The starting design is a nanobody directed at a DUF1934 domain-containing protein from Alloprevotella. It lies across the target's β-strands, using both its CDR loops and its framework. All structures and binding outcomes here come from computational prediction, and none has been measured. Numbering is sequential along each chain.

Target sequence: MQTVTIHTRLITNVGGQTEKIQNTFKGTWGIRDNRHLLSYNEADNGGPTHVLFDMARAELRRMGQVRSRMTFVERERVNSRYITPHGALPMQIHTHRYQAAMSELGGRLEVSYALFLTGSHVSDNKLLIEWEVLN

Starting nanobody: QVQLVESGGGLVQPGGSLRLSCAASGFTFRYSQMNWYRQVPGQGLEWVTSIYGGGKTKYADSVKGRFTVSRDNPKSTVSLQMNSLKPEDTGVYYCMALVVSPDAEFHWGQGTQVTVSS

Structure prediction before any mutation:
């Protein structure tokens, strides 16, 4: 496991309005069973976020007060659950494009997808995750 | 930090009306998508309506024509006017906000009870 700086950018379109969100975290990057693992903490969730990925797919898991698993596989619709204090909601991710690239100094993960909750379209998104090894 | 507080629930006879309110704080309200969900006894959460930052609205088929969602951006509030209420509308009504995050974070209020009964 190496210490990395992780930069996230999300461009999200909700009901015709676009928002852009950028964050920077300190986290870790490792390799397990031919897959890469990024781990970092988001201040507002109270628990870790894990991104497990390879060149074909990524899984983003939030393990705090809200628990979710988002699975990105290019041109596929993947169902999961979104766990709230009031119960579970069906969630679906429709991934349009998935691209991962990396070297020994860091990398980037780029995903465009649509999110559905309880069968209703919520948002259209472009997510960029970049990380770089700290000396 | 994010806080959503519902109010306005109660007991009403079939055919009656109620107006729910949701007071929001701790995030930039005017750009957020705000939603109403309900939990019917013995069932999971059901989406009722959404109102987007630009004011566009969407409704579940079961409530179209009877329910109207609105927002007051200066006051950071969302309202749900419920008319022609039916026993099937009975449940706990939750306000939900889509809050900006890389993986689409949803925040929920504590709920307000609506009971439609003779």
């Amino acid at each position: 496991m190496q210490t990395v700086t992780i930069h996230t950018r999300l461009i999200t379109n909700v009901g015709g309005q676009t928002e852009k969100i950028q964050n920077t975290f300190k986290g870790t990057w490792g390799i397990r069973d031919n897959r890469h693992l990024l781990s970092y903490n988001e201040a507002d969730n109270g628990g870790p976020t894990h991104v497990l990925f390879d060149m074909a797919r990524a899984e983003l898991r939030r393990m705090g007060q809200v628990r979710s698993r988002m699975t990105f596989v290019e041109r596929e619709r993947v169902n999961s659950r979104y766990i709230t204090p009031h119960g579970a909601l069906p969630m679906q991710i429709h991934t349009h494009r998935y691209q991962a690239a990396m070297s020994e100094l860091g990398g980037r993960l780029e995903v465009s997808y649509a999110l559905f909750l309880t069968g209703s379209h919520v948002s259209d998104n472009k997510l960029l995750i970049e990380w770089e090894v700290l000396n | 930090q994010v806080q959503l507080v519902e109010s306005g629930g109660g007991l009403v006879q079939p055919g009656g009306s109620l107006r729910l309110s949701c007071a929001a704080s701790g995030f930039t309200f005017r750009y957020s998508q705000m939603n109403w969900y309900r939990q019917v006894p013995g069932q999971g959460l059901e989406w009722v309506t959404s109102i987007y930052g630009g004011g566009k609205t969407k409704y579940a088929d079961s409530v179209k024509g009877r329910f109207t969602v609105s927002r007051d951006n200066p006051k950071s509030t969302v309202s749900l006017q419920m008319n022609s209420l039916k026993p099937e509308d009975t449940g706990v009504y939750y306000c939900m906000a889509l809050v900006v995050s890389p993986d689409a974070e949803f925040h929920w209020g504590q709920g307000t009870q609506v009971t439609v009964s003779s």

CDR1 and CDR2 meet the target between Val14 and Glu19, while CDR3 reaches target Leu60, Arg62, Tyr82 and Val122. Framework residues Tyr37, Leu45, Tyr94 and Trp108 gather around target His86 and Leu89. Each candidate is built from and compared with the parent, the best design so far.

K58R/D103T/F106L is expected to be a stronger binder and becomes the parent. In CDR3, Asp103 forms a salt bridge with target Arg62 but also lies near target Glu42. Neutral Thr103 hydrogen-bonds to Arg62 instead, plausibly relieving repulsion from Glu42. Leu106 preserves the phenylalanine's contacts with target Tyr82 and Leu117, and Arg58 in CDR2 only grazes the target. Binder Gln39 and Ala104 also gain hydrogen bonds, so no single edit can take the credit.

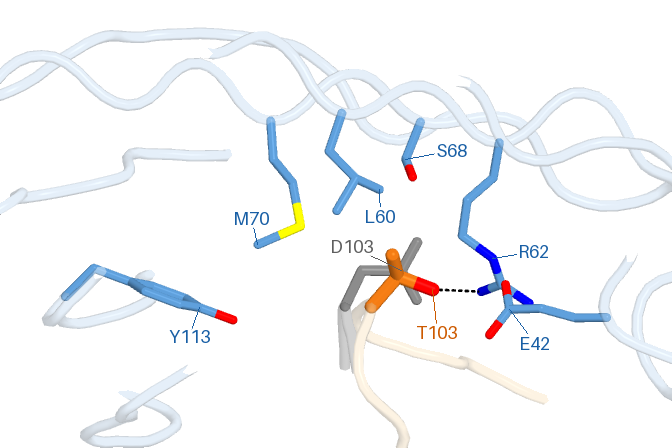
D103T beside target Glu42, Leu60 and Arg62, with the old side chain gray, the new one orange and target residues blue. Dashes in these pictures mark polar contacts in a single prediction; the discussion ignores those that don't recur across predictions.

Q33R/G53R/G54Y ranks lower. Arg33 in CDR1 adds a hydrogen bond to the backbone of target Val122, and Arg53 in CDR2 pairs with target Glu19. However, Tyr54 loses the glycine's backbone hydrogen bond to target Gln17, and binder Tyr31, Tyr37 and Gln39 lose contacts. The three larger side chains may shift how the nanobody sits.

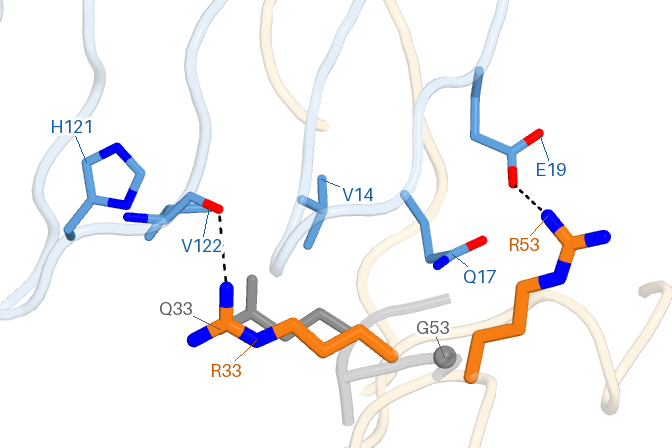
Q33R and G53R with target Val14, Gln17, Glu19 and Val122.

R30S leaves predicted affinity about the same, and the parent stays. Arg30 in CDR1 only brushes target Gln17, and serine makes no lasting contact. The hydrogen bond from binder Gly54 also disappears, suggesting that it is dispensable.

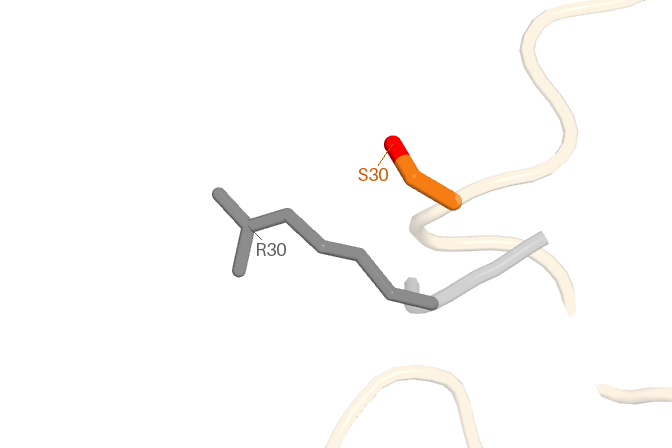
R30S, with no target residue near enough to be drawn.

S101P is predicted to destabilize the complex. Ser101 in CDR3 has only a glancing contact with target Leu10, yet with proline the nanobody cannot be placed reliably. Proline removes a backbone NH and restricts rotation, which may disturb the loop's shape.

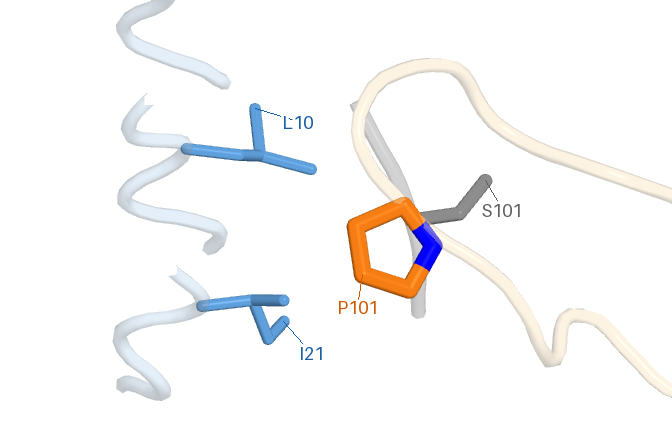
S101P near target Leu10 and Ile21.

S101W/T103Q is expected to hurt. The modelled placement is again uncertain, so it is unknown whether Gln103 could replace the threonine against target Leu60 and Arg62. Both edits enlarge CDR3 side chains, and crowding is one possible cause.

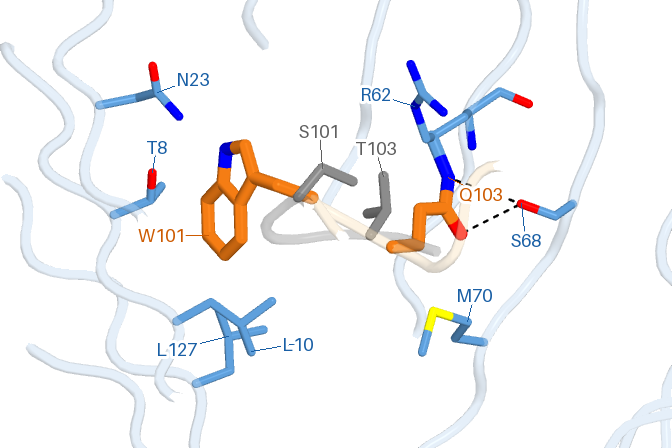
S101W and T103Q with target Leu10, Arg62, Met70 and Leu127.

For A104W/E105Q/L106V, predicted affinity is lower. In the parent, binder Ala104 and Leu106 both hydrogen-bond to target Tyr82 through their backbones, while Glu105 makes little contact. The candidate has no dependable binding geometry to compare, though tryptophan may be too large where alanine meets target Leu115.

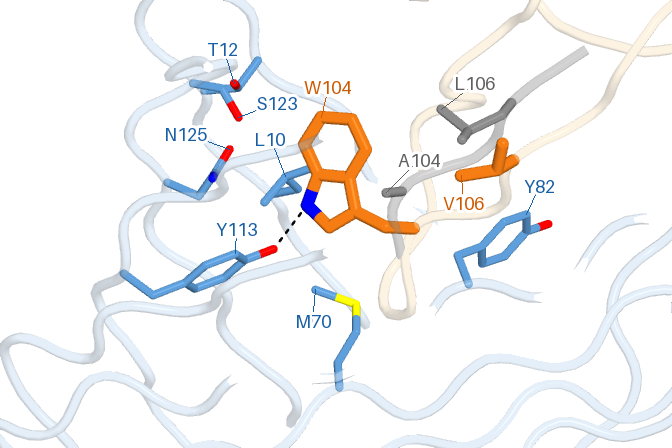
A104W and L106V with target Met70, Tyr82 and Tyr113.

Q33L/V100P/E105D is predicted to stabilize the complex and is carried forward. Leu33 trades the glutamine's contact with target Val14 for a nonpolar one with target Val122. Pro100 stays against target Thr12 and Ile21, leaves Glu19, and may stiffen CDR3. Asp105 forms a salt bridge with target Arg62, which the longer glutamate only skimmed. Any of the three could contribute.

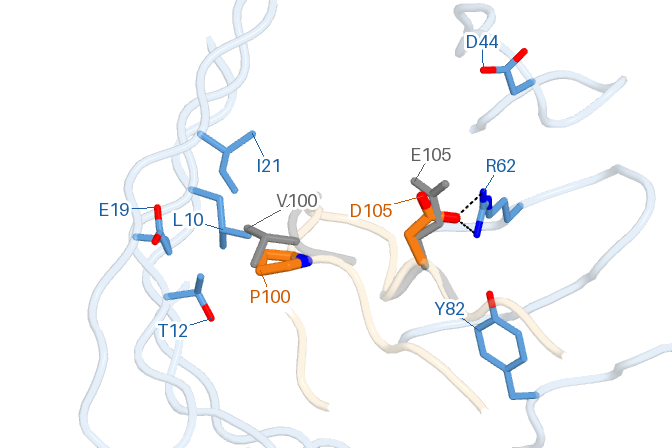
V100P and E105D with target Thr12, Ile21 and Arg62.

Y52I/G54N/L98N is expected to be a much weaker binder. Ile52 keeps the tyrosine's contact with target Gly15 but loses Val14, and Asn54 gives up the backbone bond to target Gln17. Polar Asn98 scarcely reaches target Val122, where leucine rested. Binder Tyr37 also loses a hydrogen bond to target Thr118. Poorer coverage of the two valines is a plausible cause.

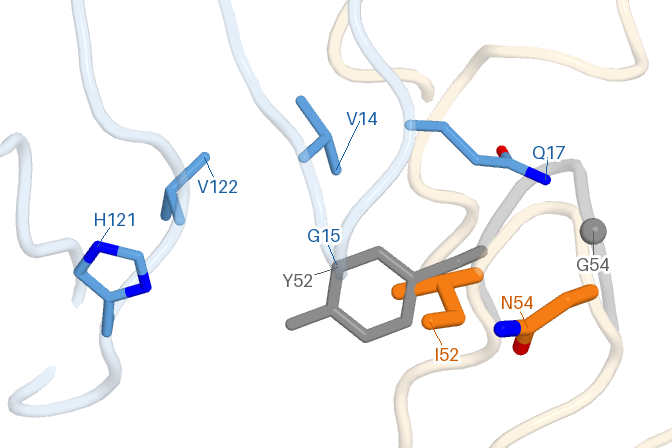
Y52I and G54N with target Val14, Gly15 and Gln17.

L98Y ranks higher and becomes the parent. Tyrosine keeps the leucine's contact with target Val122, extends to Leu115 and hydrogen-bonds to Ser123, although binder Pro100 leaves target Ile21. As the only edit, it accounts for the gain. A ring tipped with a hydroxyl appears to suit this hydrophobic patch with a polar edge.

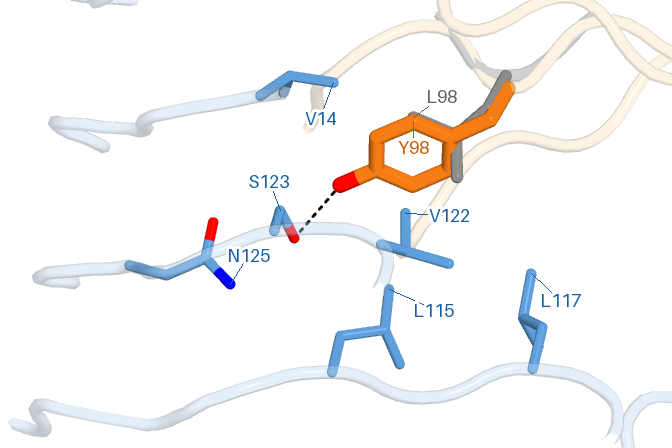
L98Y with target Leu115, Val122 and Ser123.

Predicted affinity is far lower for G53T/S101V/L106Y. Tyr106 still lies against target Tyr82 and Leu117, but the backbone hydrogen bonds from binder positions 104 and 106 to Tyr82 both vanish. Val101 remains marginal, like the serine. New hydrogen bonds from Thr53 to the target Val14 backbone and from Thr103 to target Glu42 apparently cannot make up for the loosened hold on Tyr82.

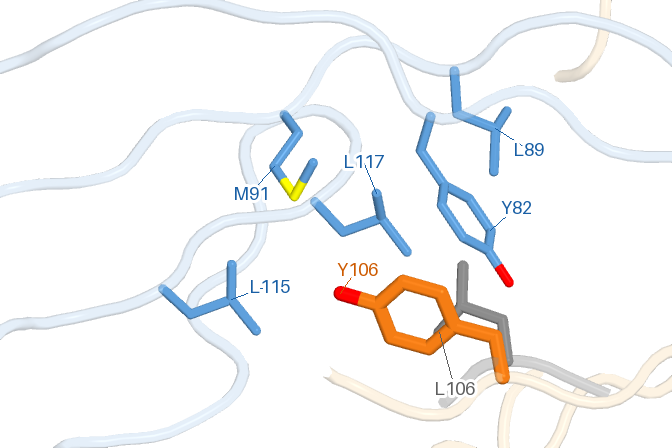
L106Y with target Tyr82, Leu89 and Leu117.

Y31G/Y98S/D105R is predicted to destabilize the complex. Gly31 loses the tyrosine's contact with target Glu19, and Ser98 gives up target Leu115 and Ser123 while hardly reaching Val122. Arg105 finds a salt bridge with target Asp44 but puts positive charge beside Arg62, the aspartate's partner. Lost packing and repulsion may both matter.

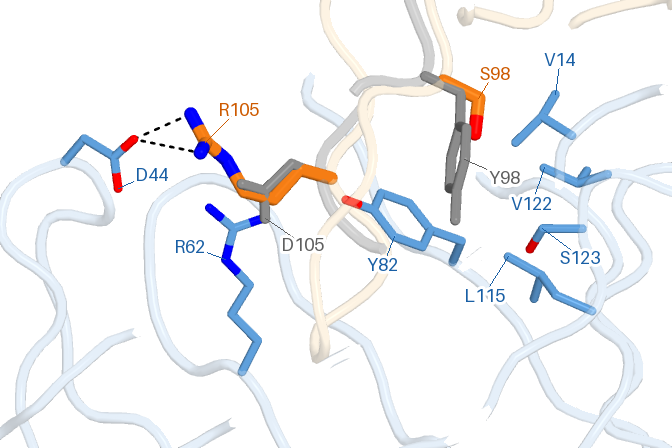
D105R and Y98S with target Asp44, Arg62, Val122 and Ser123.

L33I/M96K/A104Y ranks far lower, and no reliable arrangement of the complex emerges. In the parent, Leu33 contacts target Val122, Met96 has no persistent partner, and Ala104 bonds to target Tyr82. This second aromatic residue at position 104 again hints at limited room, though the other edits could be responsible.

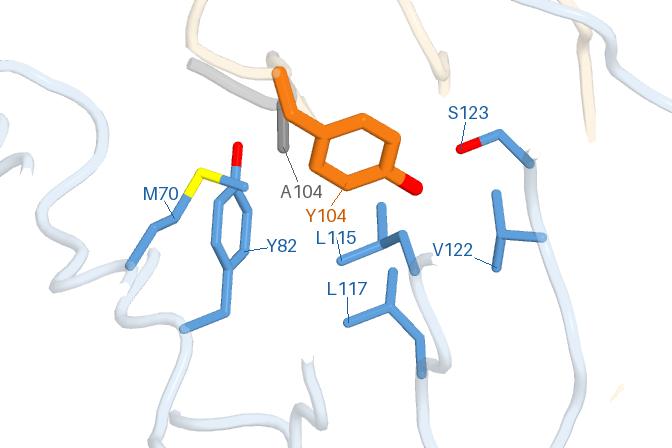
A104Y with target Met70, Tyr82 and Leu115.

Y31F/G54Q/D105E ranks level with the parent and is not adopted. Phe31 keeps target Glu19 and adds Gln17, while Gln54 loses the backbone bond to Gln17 and Glu105 loses the salt bridge to target Arg62. Binder Tyr52 also drops a hydrogen bond to target His121. Either these interactions count for little or Phe31 offsets their loss.

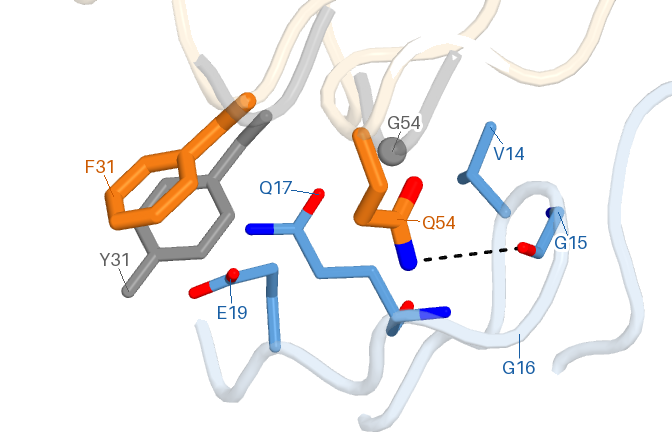
Y31F and G54Q with target Gly15, Gln17 and Glu19.

Y31R/Y98R/L106F is expected to be a weaker binder. Arg31 has only slight contact with target Glu19, where tyrosine fitted closely. Arg98 retains target Val122 and Ser123 and adds Thr12 but loses Leu115. Phe106 keeps the leucine's contacts and adds target Leu115 and Val122. The contacts do not readily explain the result, though burying charge at position 98 may be costly.

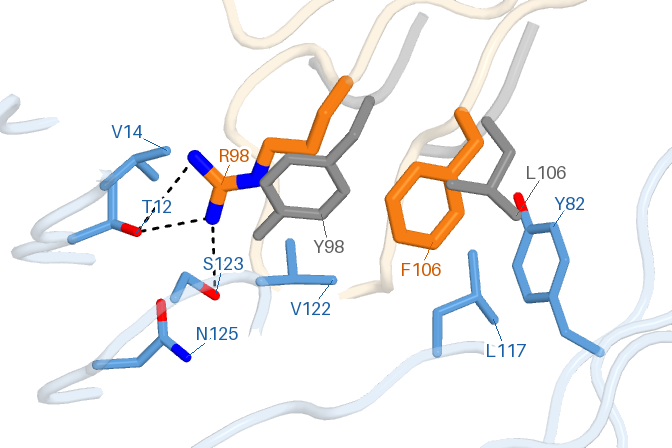
Y98R and L106F with target Thr12, Tyr82, Val122 and Ser123.

Y31V/Y52F is expected to help and is kept. Val31 maintains the contact with target Glu19, and Phe52 still covers target Val14 and Gly15. The hydrogen bond from Tyr52 to the target His121 backbone is lost, but binder Arg58 now supplies one, and framework Trp47 meets target Thr118. These gains may explain the result, though the two edits are not separated.

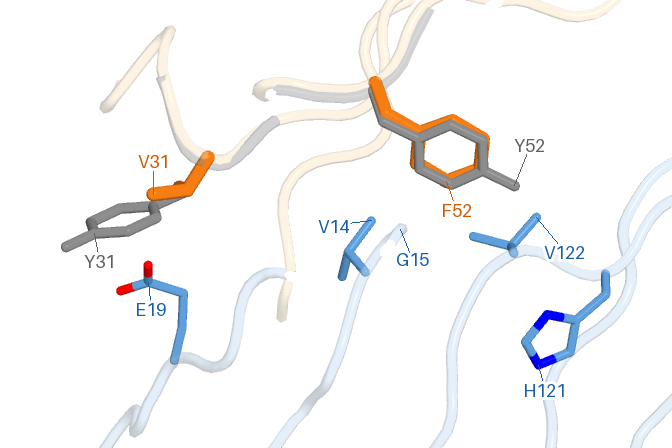
Y52F and Y31V with target Val14, Gly15, Glu19 and His121.

This candidate is the best overall, carrying Y31V/Q33L/Y52F/K58R/L98Y/V100P/D103T/E105D/F106L. It ranks far above the starting design, and its interface is predicted with confidence.

Final nanobody: QVQLVESGGGLVQPGGSLRLSCAASGFTFRVSLMNWYRQVPGQGLEWVTSIFGGGKTRYADSVKGRFTVSRDNPKSTVSLQMNSLKPEDTGVYYCMAYVPSPTADLHWGQGTQVTVSS

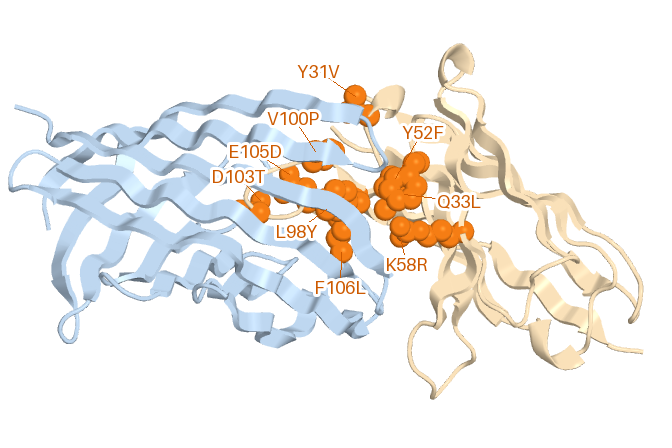
The final complex, with the target pale blue, the binder pale orange and side chains that differ from the start as orange spheres.

The predictions favor a binder that covers target Val14, Leu115 and Val122 with uncharged, largely hydrophobic side chains. Tyrosine at binder position 98, which also bonds to target Ser123, has the clearest support, with phenylalanine at 52, leucine at 33 and proline at 100 alongside it. Ala104 and Leu106 hold target Tyr82 through backbone hydrogen bonds, and the unedited framework encloses target His86 and Leu89. Near target Arg62, the favored pair is neutral Thr103 and acidic Asp105, although the salt bridge may be optional.

The predictions disfavor proline at binder position 101. With less certainty, since the edits came in groups, they also disfavor larger residues at 53, 101 and 104, small polar or charged residues at 98, tyrosine at 106 and positive charge at 105.